How can a small helical protein hold a surface where greasy and charged side chains lie side by side? It has to cover leucine and isoleucine while offering partners to nearby lysines and carboxylates, which are costly to take out of water. This site on NTF2-related export protein poses that problem.

The target's sequence is MAANVLEEGISKKELQPEASPPDIKAMAEQFLATFYQAFDSDRTTLGQLFRPESKLTFEGETYTGPEKILLKYISLPFKQVVHEISTYDSHLTIDGTLLIVVVGRLKTDDNPPLSFTETFNLKQFGDGLFVMNDIFRLSLHNS

The binder, 64 residues long, starts as NSDDEEDEERFRRLLEKFIRYAEIYAKYKDELSEDEAENFEEFLKDLYERVKKLEEKIERRRSQ

The predicted pose of the binder on its target:
């Protein structure tokens, strides 16, 4: 399997079904660090984390498959971005996938930081761990 | 030499990346807003310029 081909899934440590809570937290933490570091440094590398059936819902609009998901990410109105995680929670679901909810701040270019929430559902296929669902929302501050 | 081989491999990877994303853009550009299309075009322009700079570097070495 060639490591430099974007259309292949990336090798990640396999998600272990029925892993203990400490293992689940460590897996989620490593995924989040990897995902946001990649997003913030070169978001074109994220395509290999998605499968044809993967769905991104971004502020209410849904994109299916790695091409449309990357189209959305690349088209976002900023050149520089930093995701800062405030907190996260994670579960193994009843179907054995890893569900992660993130609350954090998004800093783009010279704009004031915005709060965001992002939810990932991860599934193992072979040696690779893939994002099957990603739901992103800017968290509007209200009174 | 190994520097030439590394640059040629980087050139091939960058060129393939440019072609791939240019094809994606051509396929879906009508689904983008004007601002989204502008952002994607800036991405493609930057990538193309990186491809050109590396091509020039390789050609300069071959001329020595």
């Amino acid at each position: 399997m060639a490591a430099n081909v974007l259309e292949e899934g990336i090798s990640k440590k396999e998600l272990q079904p029925e892993a203990s809570p400490p293992d689940i937290k460590a897996m989620a933490e490593q995924f989040l660090a990897t995902f946001y570091q990649a997003f913030d440094s070169d978001r074109t590398t994220l395509g290999q984390l998605f499968r044809p059936e993967s769905k991104l819902t971004f502020e209410g609009e849904t994109y299916t498959g790695p091409e449309k998901i990357l189209l959305k990410y690349i088209s976002l109105p900023f050149k520089q971005v930093v995701h800062e995680i405030s907190t996260y929670d994670s579960h193994l679901t009843i179907d054995g996938t890893l569900l992660i909810v993130v609350v954090g701040r998004l800093k783009t270019d010279d704009n004031p930081p915005l709060s965001f929430t992002e939810t990932f559902n991860l599934k193992q296929f072979g040696d690779g761990l893939f994002v099957m669902n990603d739901i992103f929302r800017l968290s509007l501050h209200n009174s | 030499n190994s520097d030439d081989e590394e640059d040629e491999e980087r050139f091939r990877r960058l060129l393939e990346k440019f072609i791939r994303y240019a094809e994606i853009y051509a396929k879906y550009k009508d689904e983008l807003s004007e601002d989204e299309a502008e952002n994607f075009e800036e991405f493609l322009k930057d990538l193309y310029e990186r491809v050109k700079k590396l091509e020039e570097k390789i050609e300069r070495r071959r001329s020595q």

All structures here are computed, as is every verdict on whether binding gains, loses or holds steady. Substitutions are always in the binder, and each candidate is built on the best design so far and compared with it.

What happens with leucine in place of Phe43, whose ring rests on the target's Thr44 and Ile74 from the binder's second helix? The candidate ranks far worse, and no reliable model of the complex emerges. Leucine is also hydrophobic, but probably cannot cover the same surface.

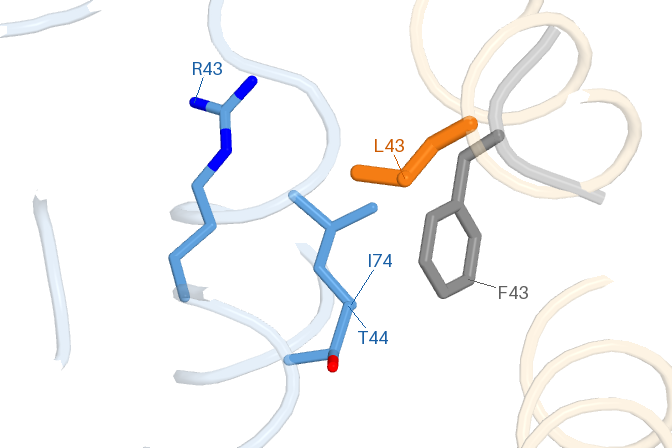
Leucine in place of Phe43 near Arg43, Thr44 and Ile74, with the old side chain gray, the new one orange and target residues blue. Only one of the repeated predictions is pictured each time, with dashes for its possible hydrogen bonds; only those that persist from model to model count as bonds in the text.

How about arginine in place of Lys27 and lysine in place of Leu32? Lys27 forms a salt bridge with the target's Glu67, while Leu32, in the loop between the helices, touches the target's Leu71. Predicted binding is far weaker, and the binder's position becomes uncertain. A charge beside Leu71 may be costly, though either substitution could be responsible.

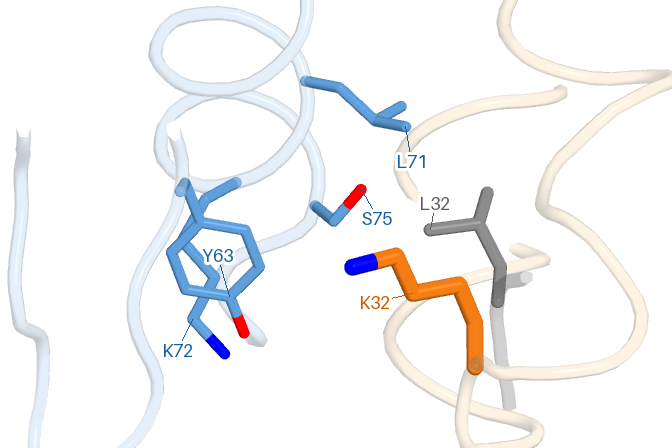
Lysine in place of Leu32, with the target's Tyr63, Leu71, Lys72 and Ser75.

Suppose we put glycine in place of Arg20, which has no lasting contact, and leucine in place of Phe40, which lies against the target's Leu71 and Ile74? This ranks far worse and yields no dependable arrangement. Glycine may loosen the first helix, or leucine may cover too little.

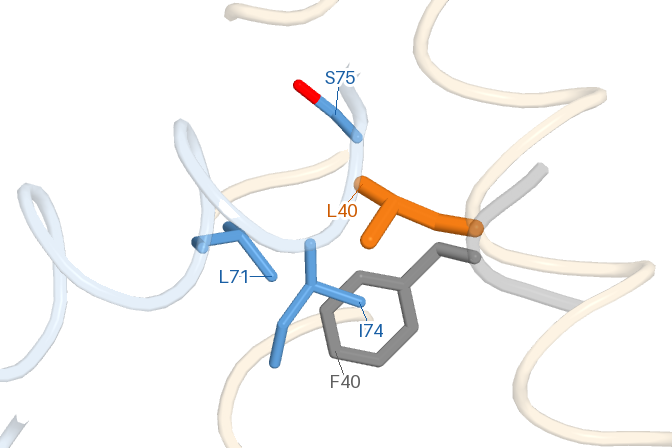
Leucine in place of Phe40, with the target's Leu71, Ile74 and Ser75.

What does phenylalanine do in place of Asp46, a second-helix residue with no regular partner on the target? The candidate is predicted to bind far more weakly. It cannot be placed with confidence, which the old contacts do not explain.

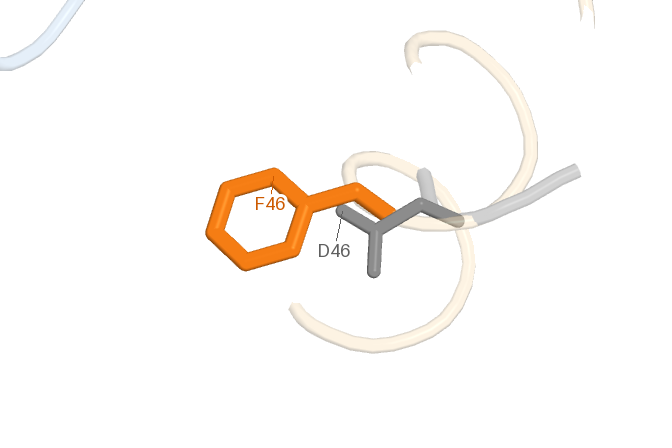
Phenylalanine in place of Asp46, with no target residue near enough to draw.

And histidine in place of the unpartnered Arg20, with asparagine in place of Lys27, which pairs with the target's Glu67? The ranking falls steeply, and the docking is unresolved. Short, neutral asparagine cannot make that salt bridge, but histidine may share the blame.

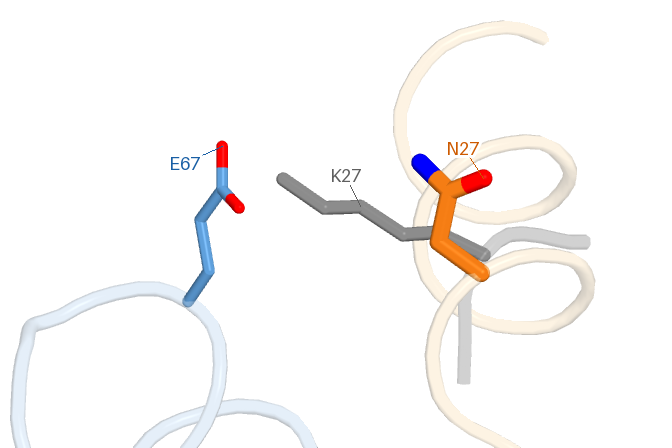
Asparagine in place of Lys27, with the target's Glu67.

What follows from glutamate in place of Lys17 and isoleucine in place of Leu32? On the first helix, Lys17 forms a salt bridge with the target's Asp42 and both touches and hydrogen-bonds to its Thr44; Leu32 meets the target's Leu71. The pair ranks worse. Ile32 still reaches Leu71, but Glu17 holds no contact, perhaps because Asp42 repels it.

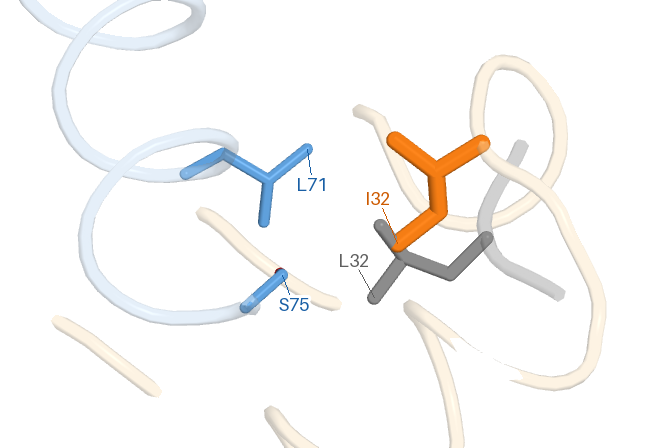
Isoleucine in place of Leu32, with the target's Leu71 and Ser75.

What of arginine in place of Lys17, keeping a positive charge facing the target's Asp42 and Thr44? Binding is predicted to weaken, and the modelled complex is uncertain. Charge alone seems insufficient, and arginine's bulkier tip may fit poorly.

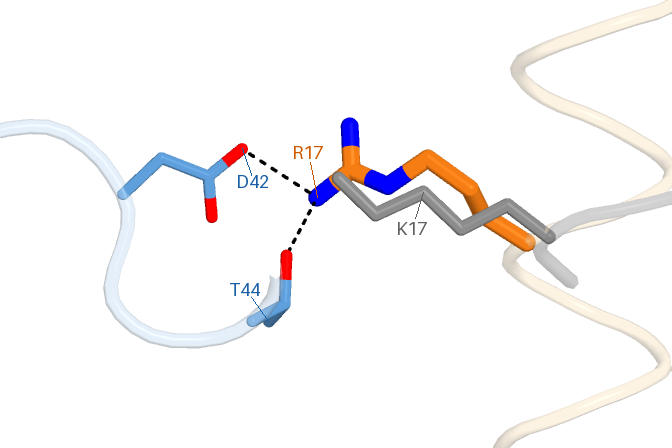
Arginine in place of Lys17, with the target's Asp42 and Thr44.

How does serine fare in place of Tyr21, which touches the target's Thr44, Leu70 and Ile74 and hydrogen-bonds to the Thr44 backbone? It ranks far better and becomes the best design so far. Ser21 only grazes Thr44 and Ile74. The binder's Lys17 leaves Thr44 and leans on Asp42, while its Ile24 gains the target's Leu70 and its Asn39 the target's Leu76. Removing the ring may let the helices settle more comfortably, so a residue with many contacts can still be an obstacle.

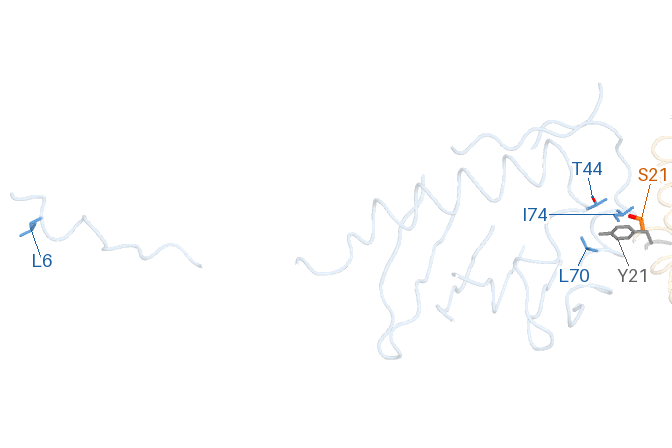
Serine in place of Tyr21, with the target's Leu6, Thr44, Leu70 and Ile74.

With Ser21 kept, what about glutamine in place of Tyr28, which spans the target's Glu67, Lys68 and Leu71 and hydrogen-bonds to Glu67? Predicted binding is much weaker, with no trustworthy placement. Glutamine can hydrogen-bond too, so the broad ring is probably what is missed.

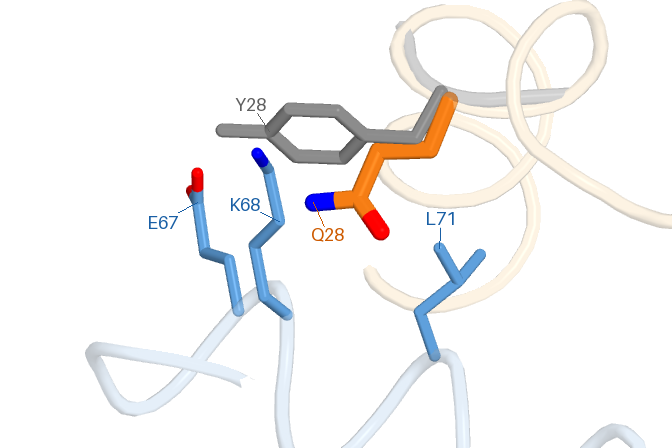
Glutamine in place of Tyr28, laid onto the earlier design's pose, with the target's Glu67, Lys68 and Leu71.

What comes of asparagine in place of Glu36, which forms a salt bridge with the target's Lys72 and touches its Ser75? This candidate ranks far worse. Asn36 keeps Ser75 but loses the bridge, the likeliest cause. Elsewhere, the binder's Lys17 regains the target's Thr44, and its Asn39 lets go of Leu76.

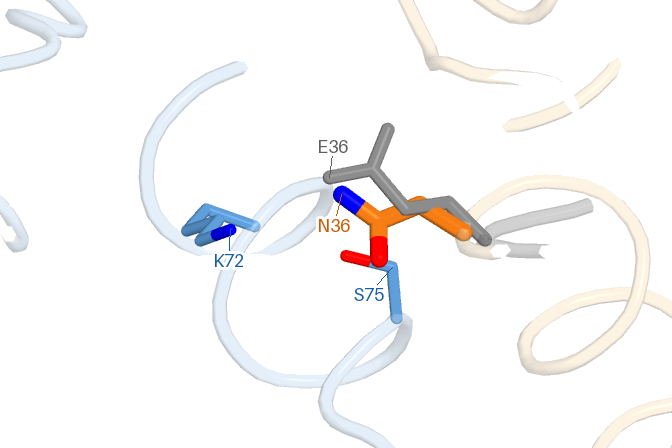
Asparagine in place of Glu36, with the target's Lys72 and Ser75.

What if we put leucine in place of Lys27 and lysine in place of Glu42, which form salt bridges with the target's Glu67 and Lys79, respectively? The result is predicted to bind far more weakly. Neither new residue keeps a partner, although the binder's Leu32 picks up the target's Ser75. Losing two charge pairs is a plausible cause, but their shares cannot be separated.

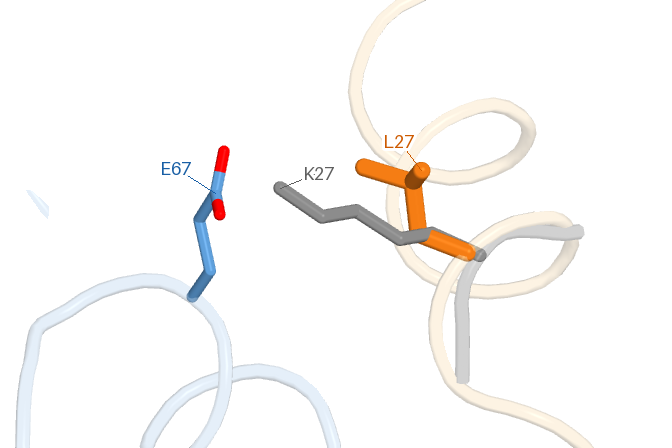
Leucine in place of Lys27, with the target's Glu67.

How much changes with valine in place of Ile24, which nestles against the target's Glu67, Leu70 and Leu71? The candidate ranks much worse. One carbon shorter, Val24 reaches only Leu71, suggesting that this position needs isoleucine's length.

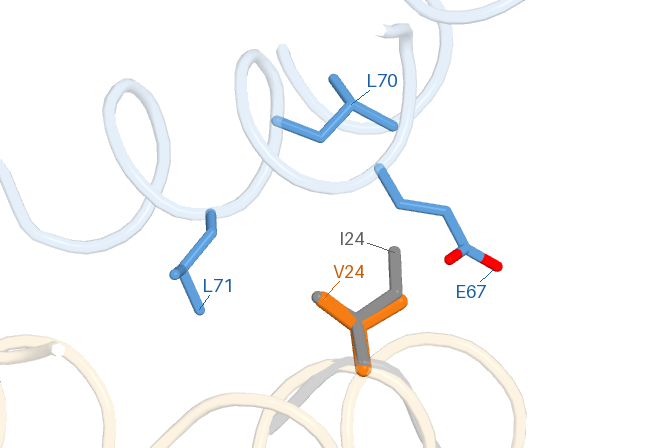
Valine in place of Ile24, with the target's Glu67, Leu70 and Leu71.

What about serine in place of Lys17, which now rests on the target's Asp42 and forms a salt bridge with it? Binding is predicted to be tighter, and this is the new best design so far. Ser17 hydrogen-bonds to Asp42 and to the target's Thr44, which it also touches. The binder's Arg20 gains hydrogen bonds to the Thr44 side chain and backbone, and its Phe43 reaches the target's Arg43. A short hydroxyl-bearing residue seems to suit this spot better than a long, charged one.

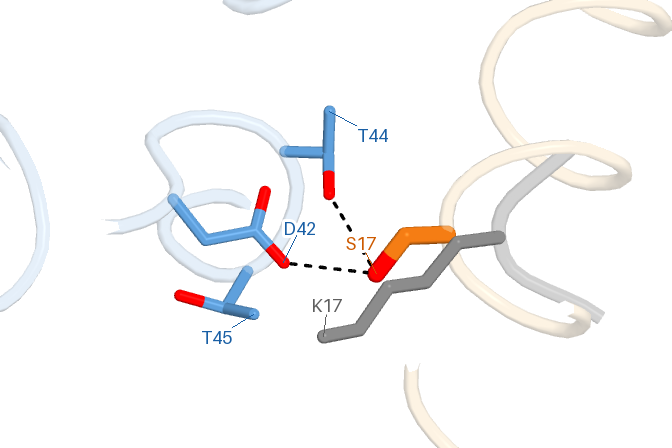
Serine in place of Lys17, with the target's Asp42, Thr44 and Thr45.

With both serines carried forward, how does leucine do in place of Phe43, now touching the target's Arg43, Thr44 and Ile74? Once again it ranks far worse, without a credible docked structure. The same result in two backgrounds suggests a need for the ring.

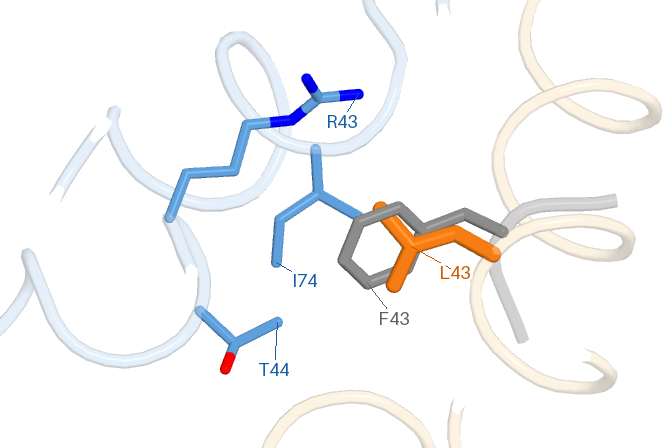
Leucine in place of Phe43, with the target's Arg43, Thr44 and Ile74.

And isoleucine in place of Leu32, the loop's contact with the target's Leu71, this time alone? Predicted binding is weaker. Ile32 still touches Leu71, so the contacts offer no explanation; branching next to the backbone may suit the loop less well.

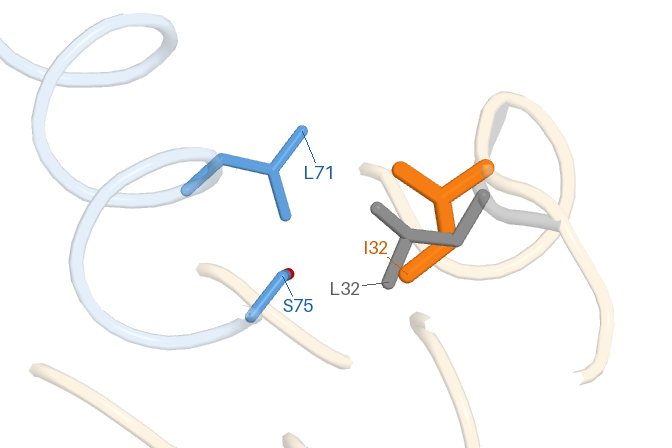
Isoleucine in place of Leu32, with the target's Leu71 and Ser75.

What does a hydroxyl do, with tyrosine in place of Phe43 against the target's Arg43, Thr44 and Ile74? The candidate ranks worse. Tyr43 keeps all three and adds a hydrogen bond to the Arg43 backbone, but the binder's Ser17 loses its bond to Asp42, and its Arg20 loses those to Thr44. Accommodating the hydroxyl may shift the binder at its neighbors' expense.

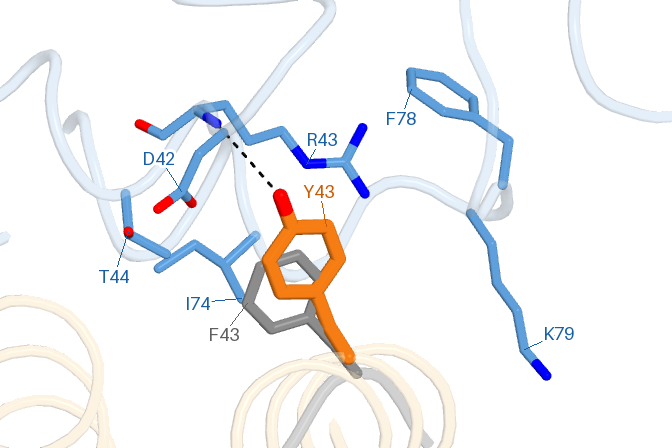
Tyrosine in place of Phe43, with the target's Asp42, Arg43, Thr44, Ile74, Phe78 and Lys79.

What happens with valine in place of Arg20, hydrogen-bonded to the target's Thr44, and tyrosine in place of Phe40, which lies on its Leu71, Ile74 and Ser75? The pair is predicted to bind more tightly and takes over as the best design so far. Val20 gives up the hydrogen bonds and just brushes the target's Leu70, while Tyr40 keeps the same partners. These contacts do not explain the gain, and neither substitution can be credited alone.

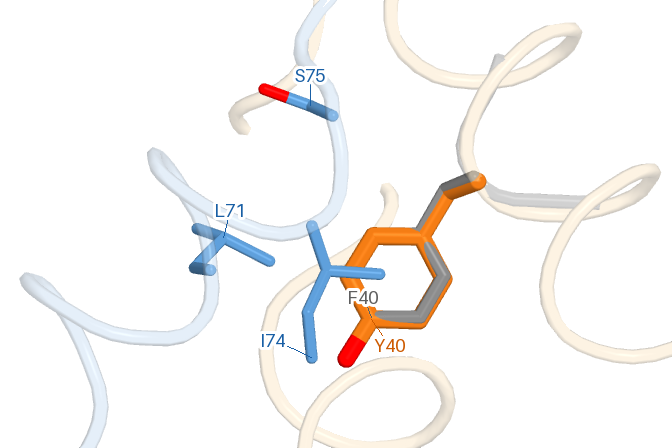
Tyrosine in place of Phe40, with the target's Leu71, Ile74 and Ser75.

On this background, what about phenylalanine in place of Asp46, still without a steady contact? It ranks worse. Phe46 touches the target's Lys79, but the binder's Ser17 no longer packs against the target's Thr44. Trading a soluble residue for a greasy one at the rim apparently does not pay.

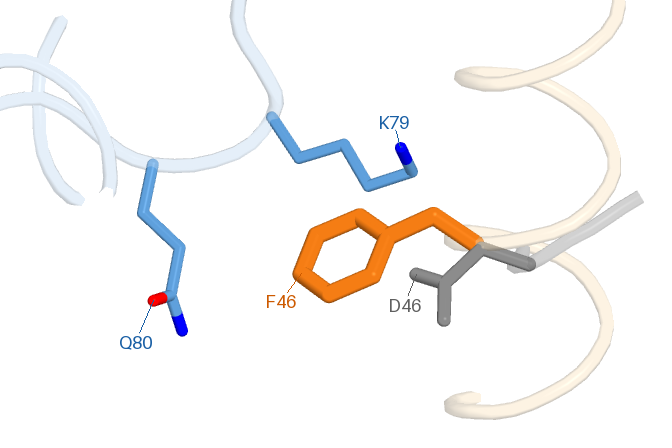
Phenylalanine in place of Asp46, with the target's Lys79 and Gln80.

The best design overall therefore carries Ser17, Val20, Ser21 and Tyr40. It ranks far better than the start, and its interface is predicted with confidence.

Its sequence is NSDDEEDEERFRRLLESFIVSAEIYAKYKDELSEDEAENYEEFLKDLYERVKKLEEKIERRRSQ

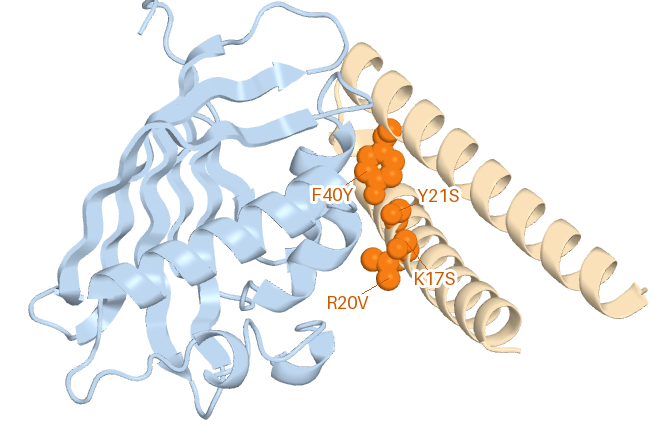
The final complex, with the target pale blue, the binder pale orange and side chains that differ from the start as orange spheres.

So what does this target want? The predictions favor well-fitted hydrophobic cover for its Leu70, Leu71 and Ile74: from the binder, isoleucine at 24, tyrosine at 28, leucine at 32, an aromatic ring at 40 and phenylalanine at 43. Facing the target's Asp42 and Thr44, they favor small side chains, with serine at 17 and 21.

Around this core, the modelled binder pairs Glu36 with the target's Lys72, Lys27 with its Glu67 and Glu31 with its Lys68, while Asn39 hydrogen-bonds to its Ser75 backbone. Of these, only Glu36 is tested alone. The predictions argue against shrinking the core side chains, neutralizing position 36, putting long charged residues at 17, or using tyrosine at 21 or 43 or phenylalanine at 46, even where these make extra contacts.